# Fitting a two-helix minibinder to a GreA/GreB domain protein

This site asks a binder to cover nonpolar side chains that lie among many carboxylates, which are costly to strip of water. It spans helices, strands and loops of a Dermacoccus protein containing a transcription elongation factor GreA/GreB C-terminal domain. All structures and effects on binding here are computed predictions, not measurements.

Target sequence: MSTQDIDKETLKADLVKHLKEQADANSEAVALESHEAQATGTDEVDVDDISHEDEAGDLHAMYQETDDRQQELITTAENLDVSAKETVEPGAVVSFGDEVYLVGVAVSEFESQGRSFSGISTDAPIYNGISGKRAGDTFDLNDATQTITSVQ

Starting binder, 70 residues: SKKILLKIFRFLQKIPYRIYKLLKKFIKYYFYENGKNSIYEWYLENILDSLYLKMQKQIVKIYKEMLKNQ

Predicted starting complex, target first:
Amino acid sequence: MSTQDIDKETLKADLVKHLKEQADANSEAVALESHEAQATGTDEVDVDDISHEDEAGDLHAMYQETDDRQQELITTAENLDVSAKETVEPGAVVSFGDEVYLVGVAVSEFESQGRSFSGISTDAPIYNGISGKRAGDTFDLNDATQTITSVQ
Amino acid sequence: SKKILLKIFRFLQKIPYRIYKLLKKFIKYYFYENGKNSIYEWYLENILDSLYLKMQKQIVKIYKEMLKNQ
């Protein structure tokens, strides 16, 4: 499997699209709750009823935290410098173990250009083991030696 | 009634979030204690982030189906 045909600007655009699609789940839940609360007349909290527990307020705080997290991921992806790299650093595409990873954002598998990619954030423990390494370098993973097959 | 369904929706939306937060704490504690450079920690955290959002979406779909069947 070759990584030499990867267009990194397309990869970045596909990542951003993927992250925005993921963020839609939270946005849809927010919109539905707001619409149904207004339609049923439960969009205002009764002062005597739940002000000290505020179940609707707890839910809305949860939605905001989720939105903040998703926007942070999208912004990080949009700001990635995906120019060609020879070392593992943010914006690099690195291969090992028959898998291909984009460095800089923590994201599960997404599709681009007919291939599957995953994202590794710089906060991930695995990044500590590969940061600054080059194609042909080795690192230990789960008590086995892995070889970096490419860095782009 | 729709008021009851909305209360159930609000309750169900909080459950995946609370489980997600608890599991993230547990994963970080477990891997901190073991001190390993582990793909499992990274993999589990990415899966949890994705799974939480999928569960939110599933609950929205279920609620919409319940409204159609009234």

Substitutions are always in the binder, and each variant is made from and compared with the best design so far.

## Lys14Met, Asn46Phe and Tyr52Ser

With Lys14Met in the first helix and Asn46Phe and Tyr52Ser in the second, the modelled interface deteriorates sharply. Originally, Lys14 forms a salt bridge with target Glu55, Asn46 rests on target Ala106, and Tyr52 hydrogen-bonds to target Thr66. The variant cannot be placed reliably, so its contacts are unknown and no one substitution can be blamed.

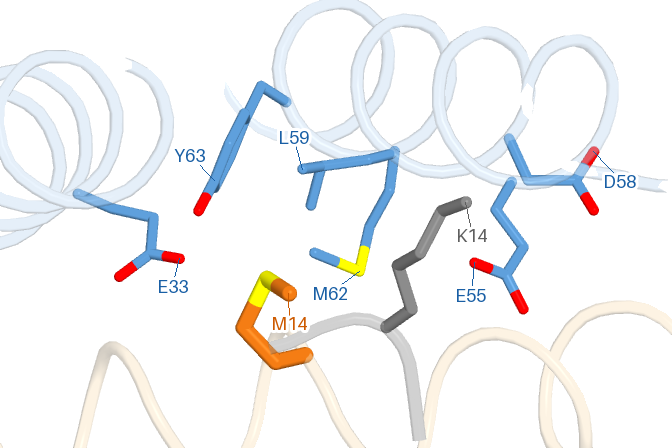
Lys14Met near target Glu55, Asp58 and Leu59, with the old side chain gray, the new one orange and target residues blue. Each close-up shows one of several predicted models, with close polar atoms joined by dashes; some don't hold up in repeat predictions, and the text doesn't count them.

## Leu6Phe

Leu6Phe, early in the first helix, is predicted to boost binding and is carried forward. Leucine lies against target Glu36 and Ala37; phenylalanine keeps these neighbours and also reaches Glu33 and Thr42. The broad ring probably covers more of the patch, including the nonpolar stems of the glutamates.

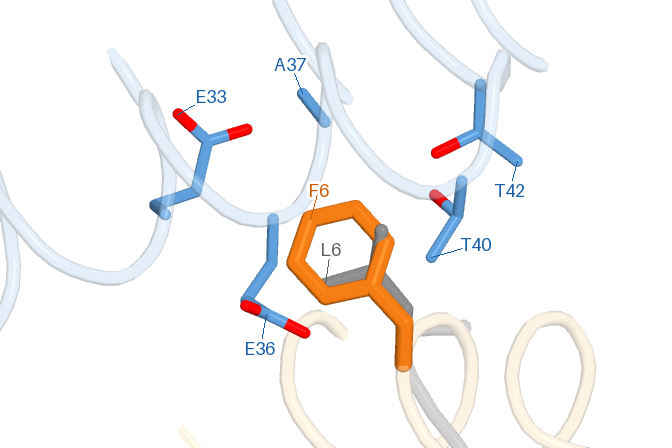
Leu6Phe beside target Glu33, Glu36, Ala37 and Thr42.

## Val60Ile

Val60Ile comes out behind in the prediction and is dropped. This second-helix valine fits against target Ala29 and Leu32, and isoleucine extends to target Glu28 as well. The extra carbon may crowd the helices or shield that carboxylate without offering it a partner.

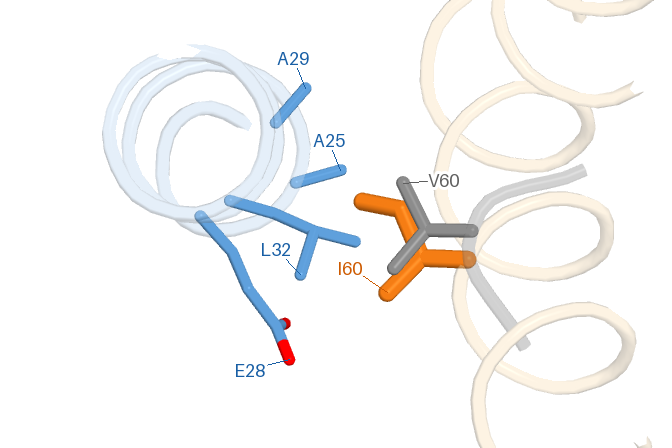
Val60Ile facing target Glu28, Ala29 and Leu32.

## Gln13Ala

Gln13Ala, in the first helix, is predicted to diminish binding, so glutamine stays. It only grazes target Ala29, Leu59, Met62 and Tyr63, whereas alanine settles against Leu59. Binder Arg10 gains a salt bridge to target Glu36, but binder Phe6 loses contact with target Glu33 and Glu36. Shortening the side chain may change how the helix sits.

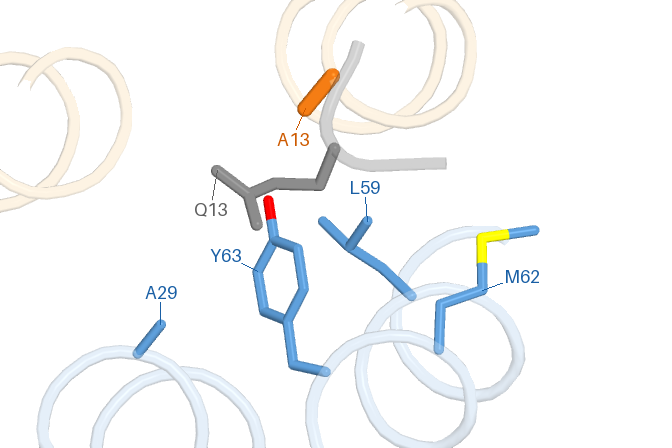
Gln13Ala among target Ala29, Leu59, Met62 and Tyr63.

## Tyr20Lys, Trp42Asn and Ile47Glu

When Tyr20Lys, Trp42Asn and Ile47Glu are combined, the modelled interface improves, and all three are kept. In the second helix, Trp42 lies over target Tyr101, Gly119 and Ile120. Asn42 instead hydrogen-bonds to the backbone of target Gly119 and Ser121 while touching Ile120 and Ala124. Glu47 hydrogen-bonds to target Ser108, where isoleucine had no lasting partner, and neither residue at first-helix position 20 engages the target steadily.

Binder Tyr43 also gains contact with target Val107 and Ser108. Polar pairing plausibly suits these strands and loops, although the substitutions' contributions cannot be separated.

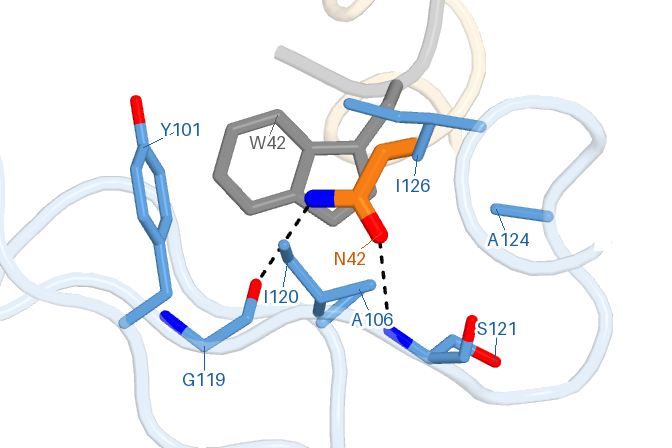
Trp42Asn with target Tyr101, Gly119, Ile120, Ser121 and Ala124.

## Ser38Pro

Ser38Pro, in the loop between the binder's helices, comes out behind in the prediction and is set aside. Serine brushes target Leu141 and Asn142, while proline nestles against target Pro125, Ile126 and Leu141. That added packing does not explain the loss. Binder Lys20 now approaches target Arg69, so repulsion is one possible cost.

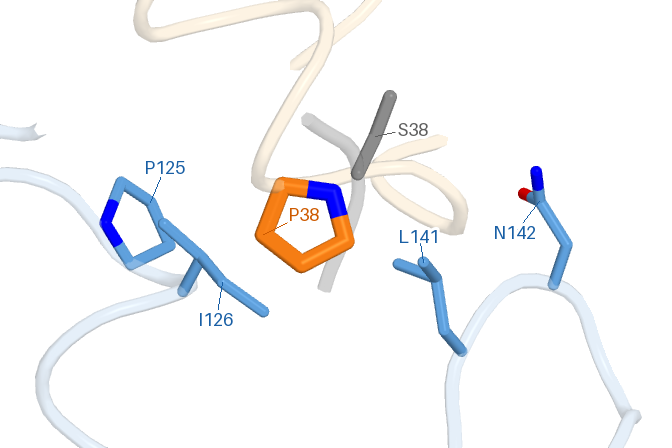
Ser38Pro near target Pro125, Ile126, Leu141 and Asn142.

## Asp49Gln

Asp49Gln makes the modelled interface deteriorate and is not kept. The second-helix aspartate forms a salt bridge with target Arg69, which neutral glutamine merely touches. Binder Asn42 also loses its hydrogen bonds to the target backbone. These losses seem to outweigh new bonds from binder Ser50 to target Gln22 and Ser108.

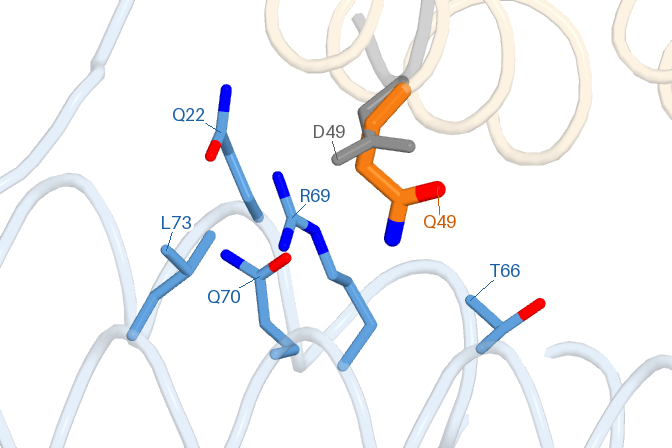
Asp49Gln beside target Gln22, Thr66 and Arg69.

## Leu53His, Tyr63His and Leu67Arg

Together, the second-helix substitutions Leu53His, Tyr63His and Leu67Arg are predicted to diminish binding, and none is retained. Leu53 spans target Gln22, Ala25, Asn26 and Gln70, of which histidine keeps only Gln22. Binder His63 still meets target Leu32 but lacks the tyrosine's hydrogen bond to target Glu36. Arg67 loses even leucine's faint contact with that glutamate. The whole binder shifts, making the cost hard to assign.

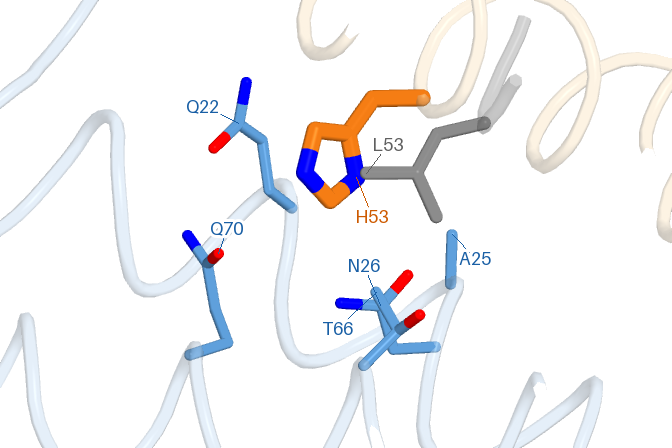
Leu53His among target Gln22, Ala25, Asn26 and Gln70.

## Leu67Trp

Leu67Trp, near the binder's C-terminus, falls behind in the prediction and is discarded. Leucine just reaches target Glu36, while tryptophan finds no stable partner, and binder Lys64 loses contact with target Leu32. These small changes offer little explanation.

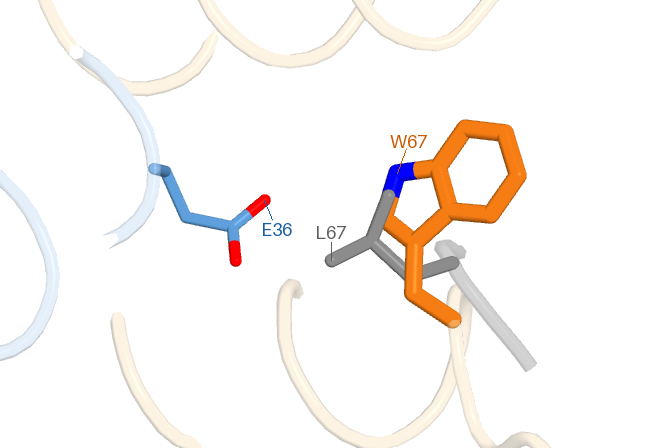
Leu67Trp with target Glu36.

## Asn37Asp

Asn37Asp leaves predicted binding essentially unchanged, and asparagine stays. This loop residue skims target Pro125, Asp140, Leu141 and Asn142; aspartate stays loosely near Leu141 and Asn142. The position seems too peripheral for the new charge to matter much.

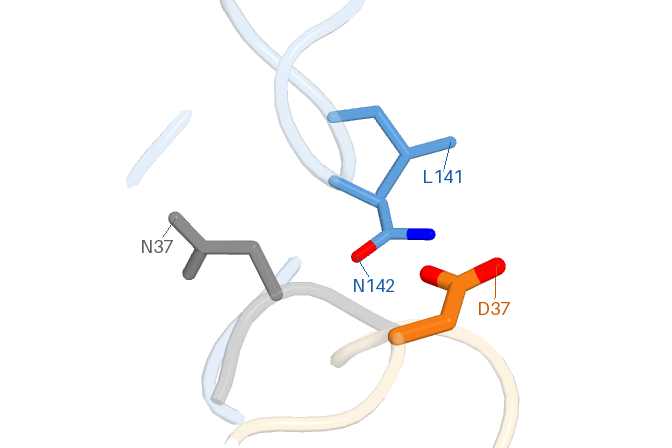
Asn37Asp near target Leu141 and Asn142, with the old binder laid onto the new pose.

## Lys14Phe

Lys14Phe is predicted to diminish binding greatly, so lysine remains. Lys14 forms a salt bridge with target Glu55, hydrogen-bonds to its backbone, and lies along target Leu59 and Met62. Phenylalanine touches target Asp58 and Leu59 but can supply neither charge nor a hydrogen-bond donor. As a lone substitution, it suggests that the link to Glu55 is an important anchor.

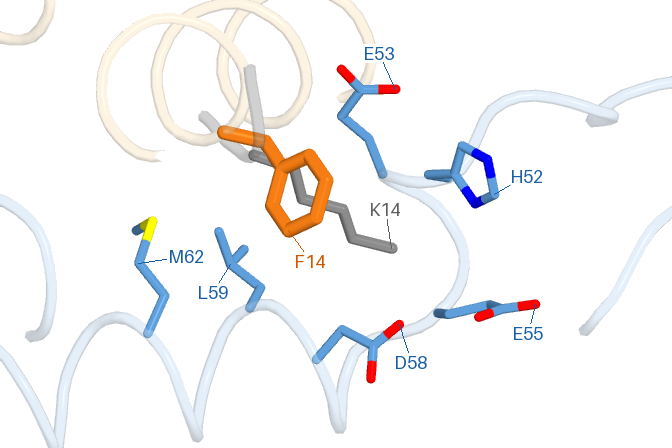
Lys14Phe facing target Glu55, Asp58, Leu59 and Met62.

## Phe6Pro, Asn42His and Leu53Met

The variant carrying Phe6Pro, Asn42His and Leu53Met comes out far behind in the prediction and is dropped. Of the ring's partners, Pro6 retains only target Glu36. His42 still bonds to the backbone of target Gly119 but not Ser121, and Met53 trades target Ala25, Asn26 and Gln70 for Thr66. Proline may also distort the first helix, though any of the three could contribute.

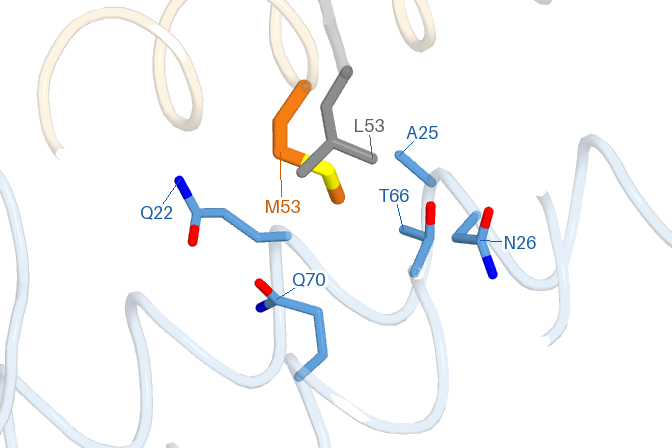
Leu53Met with target Gln22, Ala25, Asn26, Thr66 and Gln70.

## Phe6Trp

With Phe6Trp, the modelled interface deteriorates severely, and phenylalanine is retained. Tryptophan keeps target Glu36, Ala37 and Thr42 but loses Glu33. Further along, binder Lys14 loses its hydrogen bond to the backbone of target Glu55. The larger ring may be accommodated only by unseating other parts of the helix.

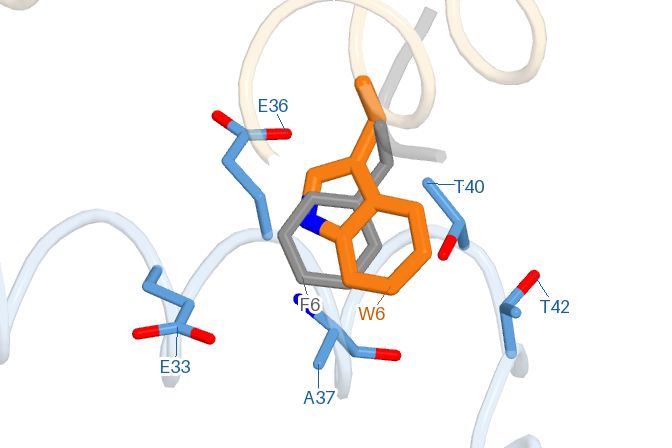
Phe6Trp beside target Glu33, Glu36, Ala37 and Thr42.

## Lys3Pro, Phe9Asp and Lys14His

Lys3Pro, Phe9Asp and Lys14His, all in the first helix, are predicted to diminish binding steeply and go no further. Beforehand, Lys3 touches target Thr42, Phe9 covers target Leu32 and Glu33, and Lys14 pairs with target Glu55. No dependable bound arrangement emerges afterwards. A helical proline, an acid facing Glu33 and removal of the Lys14 charge are all plausible causes.

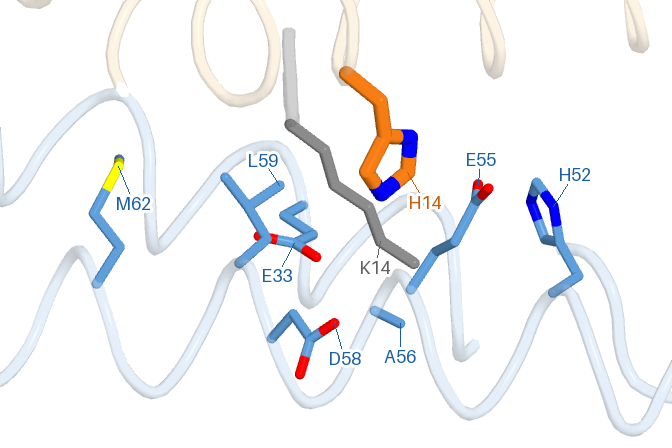
Lys14His near target Glu55, Asp58, Leu59 and Met62.

## Tyr52Phe

Tyr52Phe comes out behind in the prediction, so tyrosine stays. Both rings lie against target Thr66, and phenylalanine also meets target Met62, which binder Lys14 no longer touches. Binder Tyr43 loses target Val107 and Ser118 too. The hydroxyl's starting hydrogen bond is already absent from the best design so far, so the cost may lie in these indirect changes.

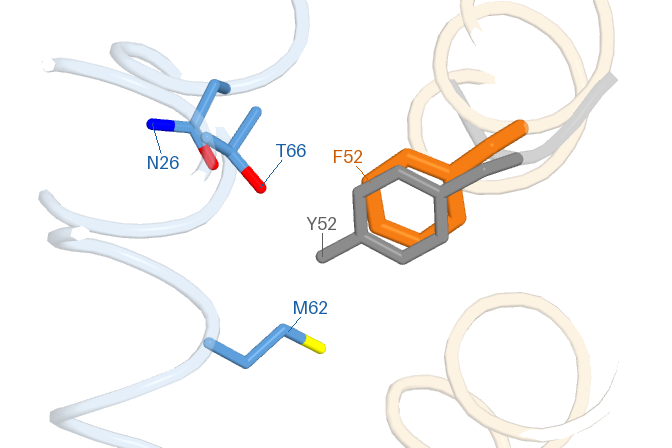
Tyr52Phe with target Asn26, Met62 and Thr66.

## Phe9Pro

Phe9Pro causes the modelled interface to deteriorate drastically and is rejected. The ring covering target Leu32 and Glu33 is gone, and the binder's placement becomes uncertain. Proline also lacks the backbone NH that a helix uses for hydrogen bonding, so lost packing and a disturbed helix could both be responsible.

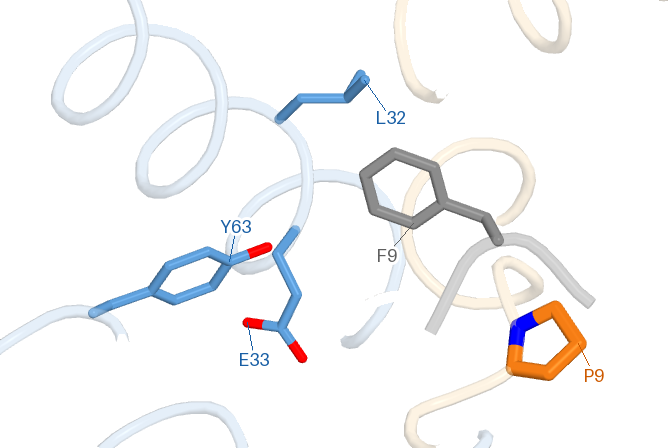
Phe9Pro near target Leu32, Glu33 and Tyr63, with the variant laid onto the earlier design's pose.

## Tyr43Lys

Tyr43Lys, in the second helix, is predicted to boost binding and is carried forward. Tyrosine rests on target Val107, Ser108 and Ser118. Lysine instead forms a salt bridge with target Glu99 and lies along target Tyr101, hydrogen-bonding to it. Binder Ile39 gains target Phe96, and binder Asn46 bonds to the backbone of target Val107.

This fit to the strands apparently outweighs several losses, including the salt bridge from binder Asp49 to target Arg69, which therefore seems dispensable here.

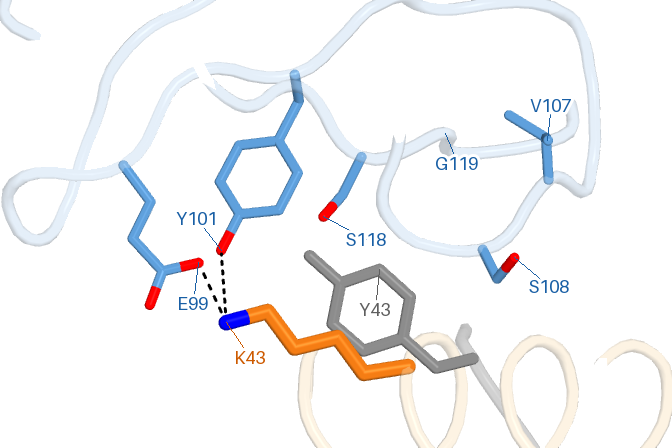
Tyr43Lys among target Glu99, Tyr101, Val107 and Ser108.

## Ser38Pro alongside Lys43

Ser38Pro, now in the design containing Lys43, comes out about level in the prediction, and serine is kept. Serine lightly touches target Ile126, while proline again meets target Pro125, Ile126 and Leu141, and binder Asn42 loses target Ala124. The earlier penalty apparently depends on context, but the extra packing brings no net gain in either setting.

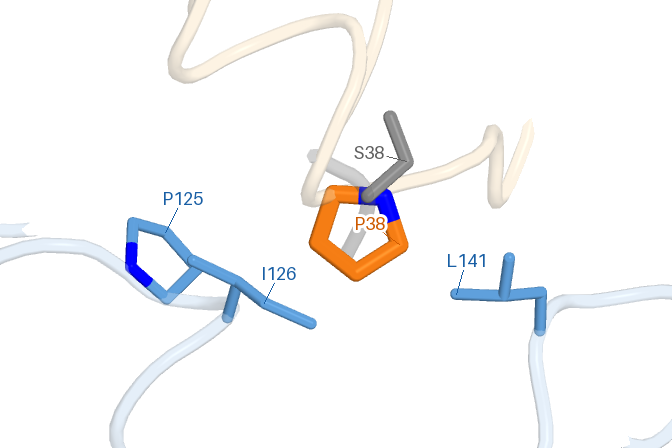
Ser38Pro beside target Pro125, Ile126 and Leu141.

## Leu6Phe, Tyr20Lys, Trp42Asn, Tyr43Lys and Ile47Glu together

The best design overall carries these five substitutions and comes out far ahead of the start in the prediction, with a confidently modelled interface.

Final sequence: SKKILFKIFRFLQKIPYRIKKLLKKFIKYYFYENGKNSIYENKLENELDSLYLKMQKQIVKIYKEMLKNQ

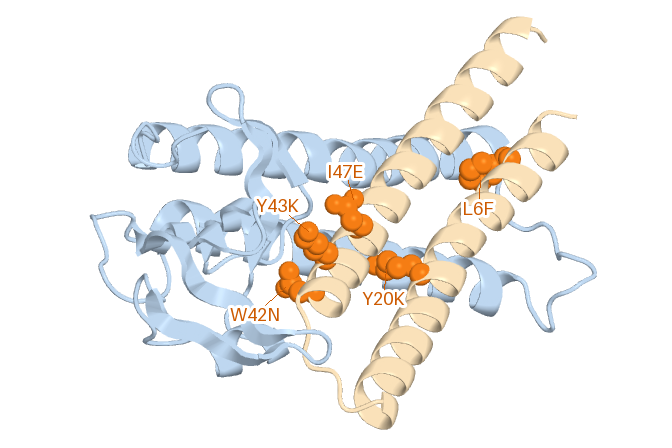
The final complex, with the target pale blue, the binder pale orange and side chains that differ from the start as orange spheres.

## What this target wants from a binder

Along the binder's first helix, the predictions favor positive side chains facing the target's acids. The clearest case is Lys14 against target Glu55; Arg10 and Lys21 pair with target Glu33 and Glu65 but remain untested. Phenylalanine is preferred at position 6 over leucine or tryptophan. Phe9 covers target Leu32, and Gln13 ultimately hydrogen-bonds to target Tyr63.

Early in the second helix, the predictions favor polar groups beside the nonpolar Ile39: Lys43 for target Glu99 and Tyr101, with Asn42, Asn46 and Glu47 bonding to the target backbone. Of these, only Lys43 is isolated by a single substitution. Further along, they favor keeping binder Tyr52, Leu53, Val60 and Tyr63 against the target's helices.

The changes to avoid, on these predictions, are replacing Lys14, putting proline in the first helix, and adding bulk at Phe6, Val60 or Leu67. Extra contact alone does not reliably improve the modelled interface, especially when established interactions elsewhere give way.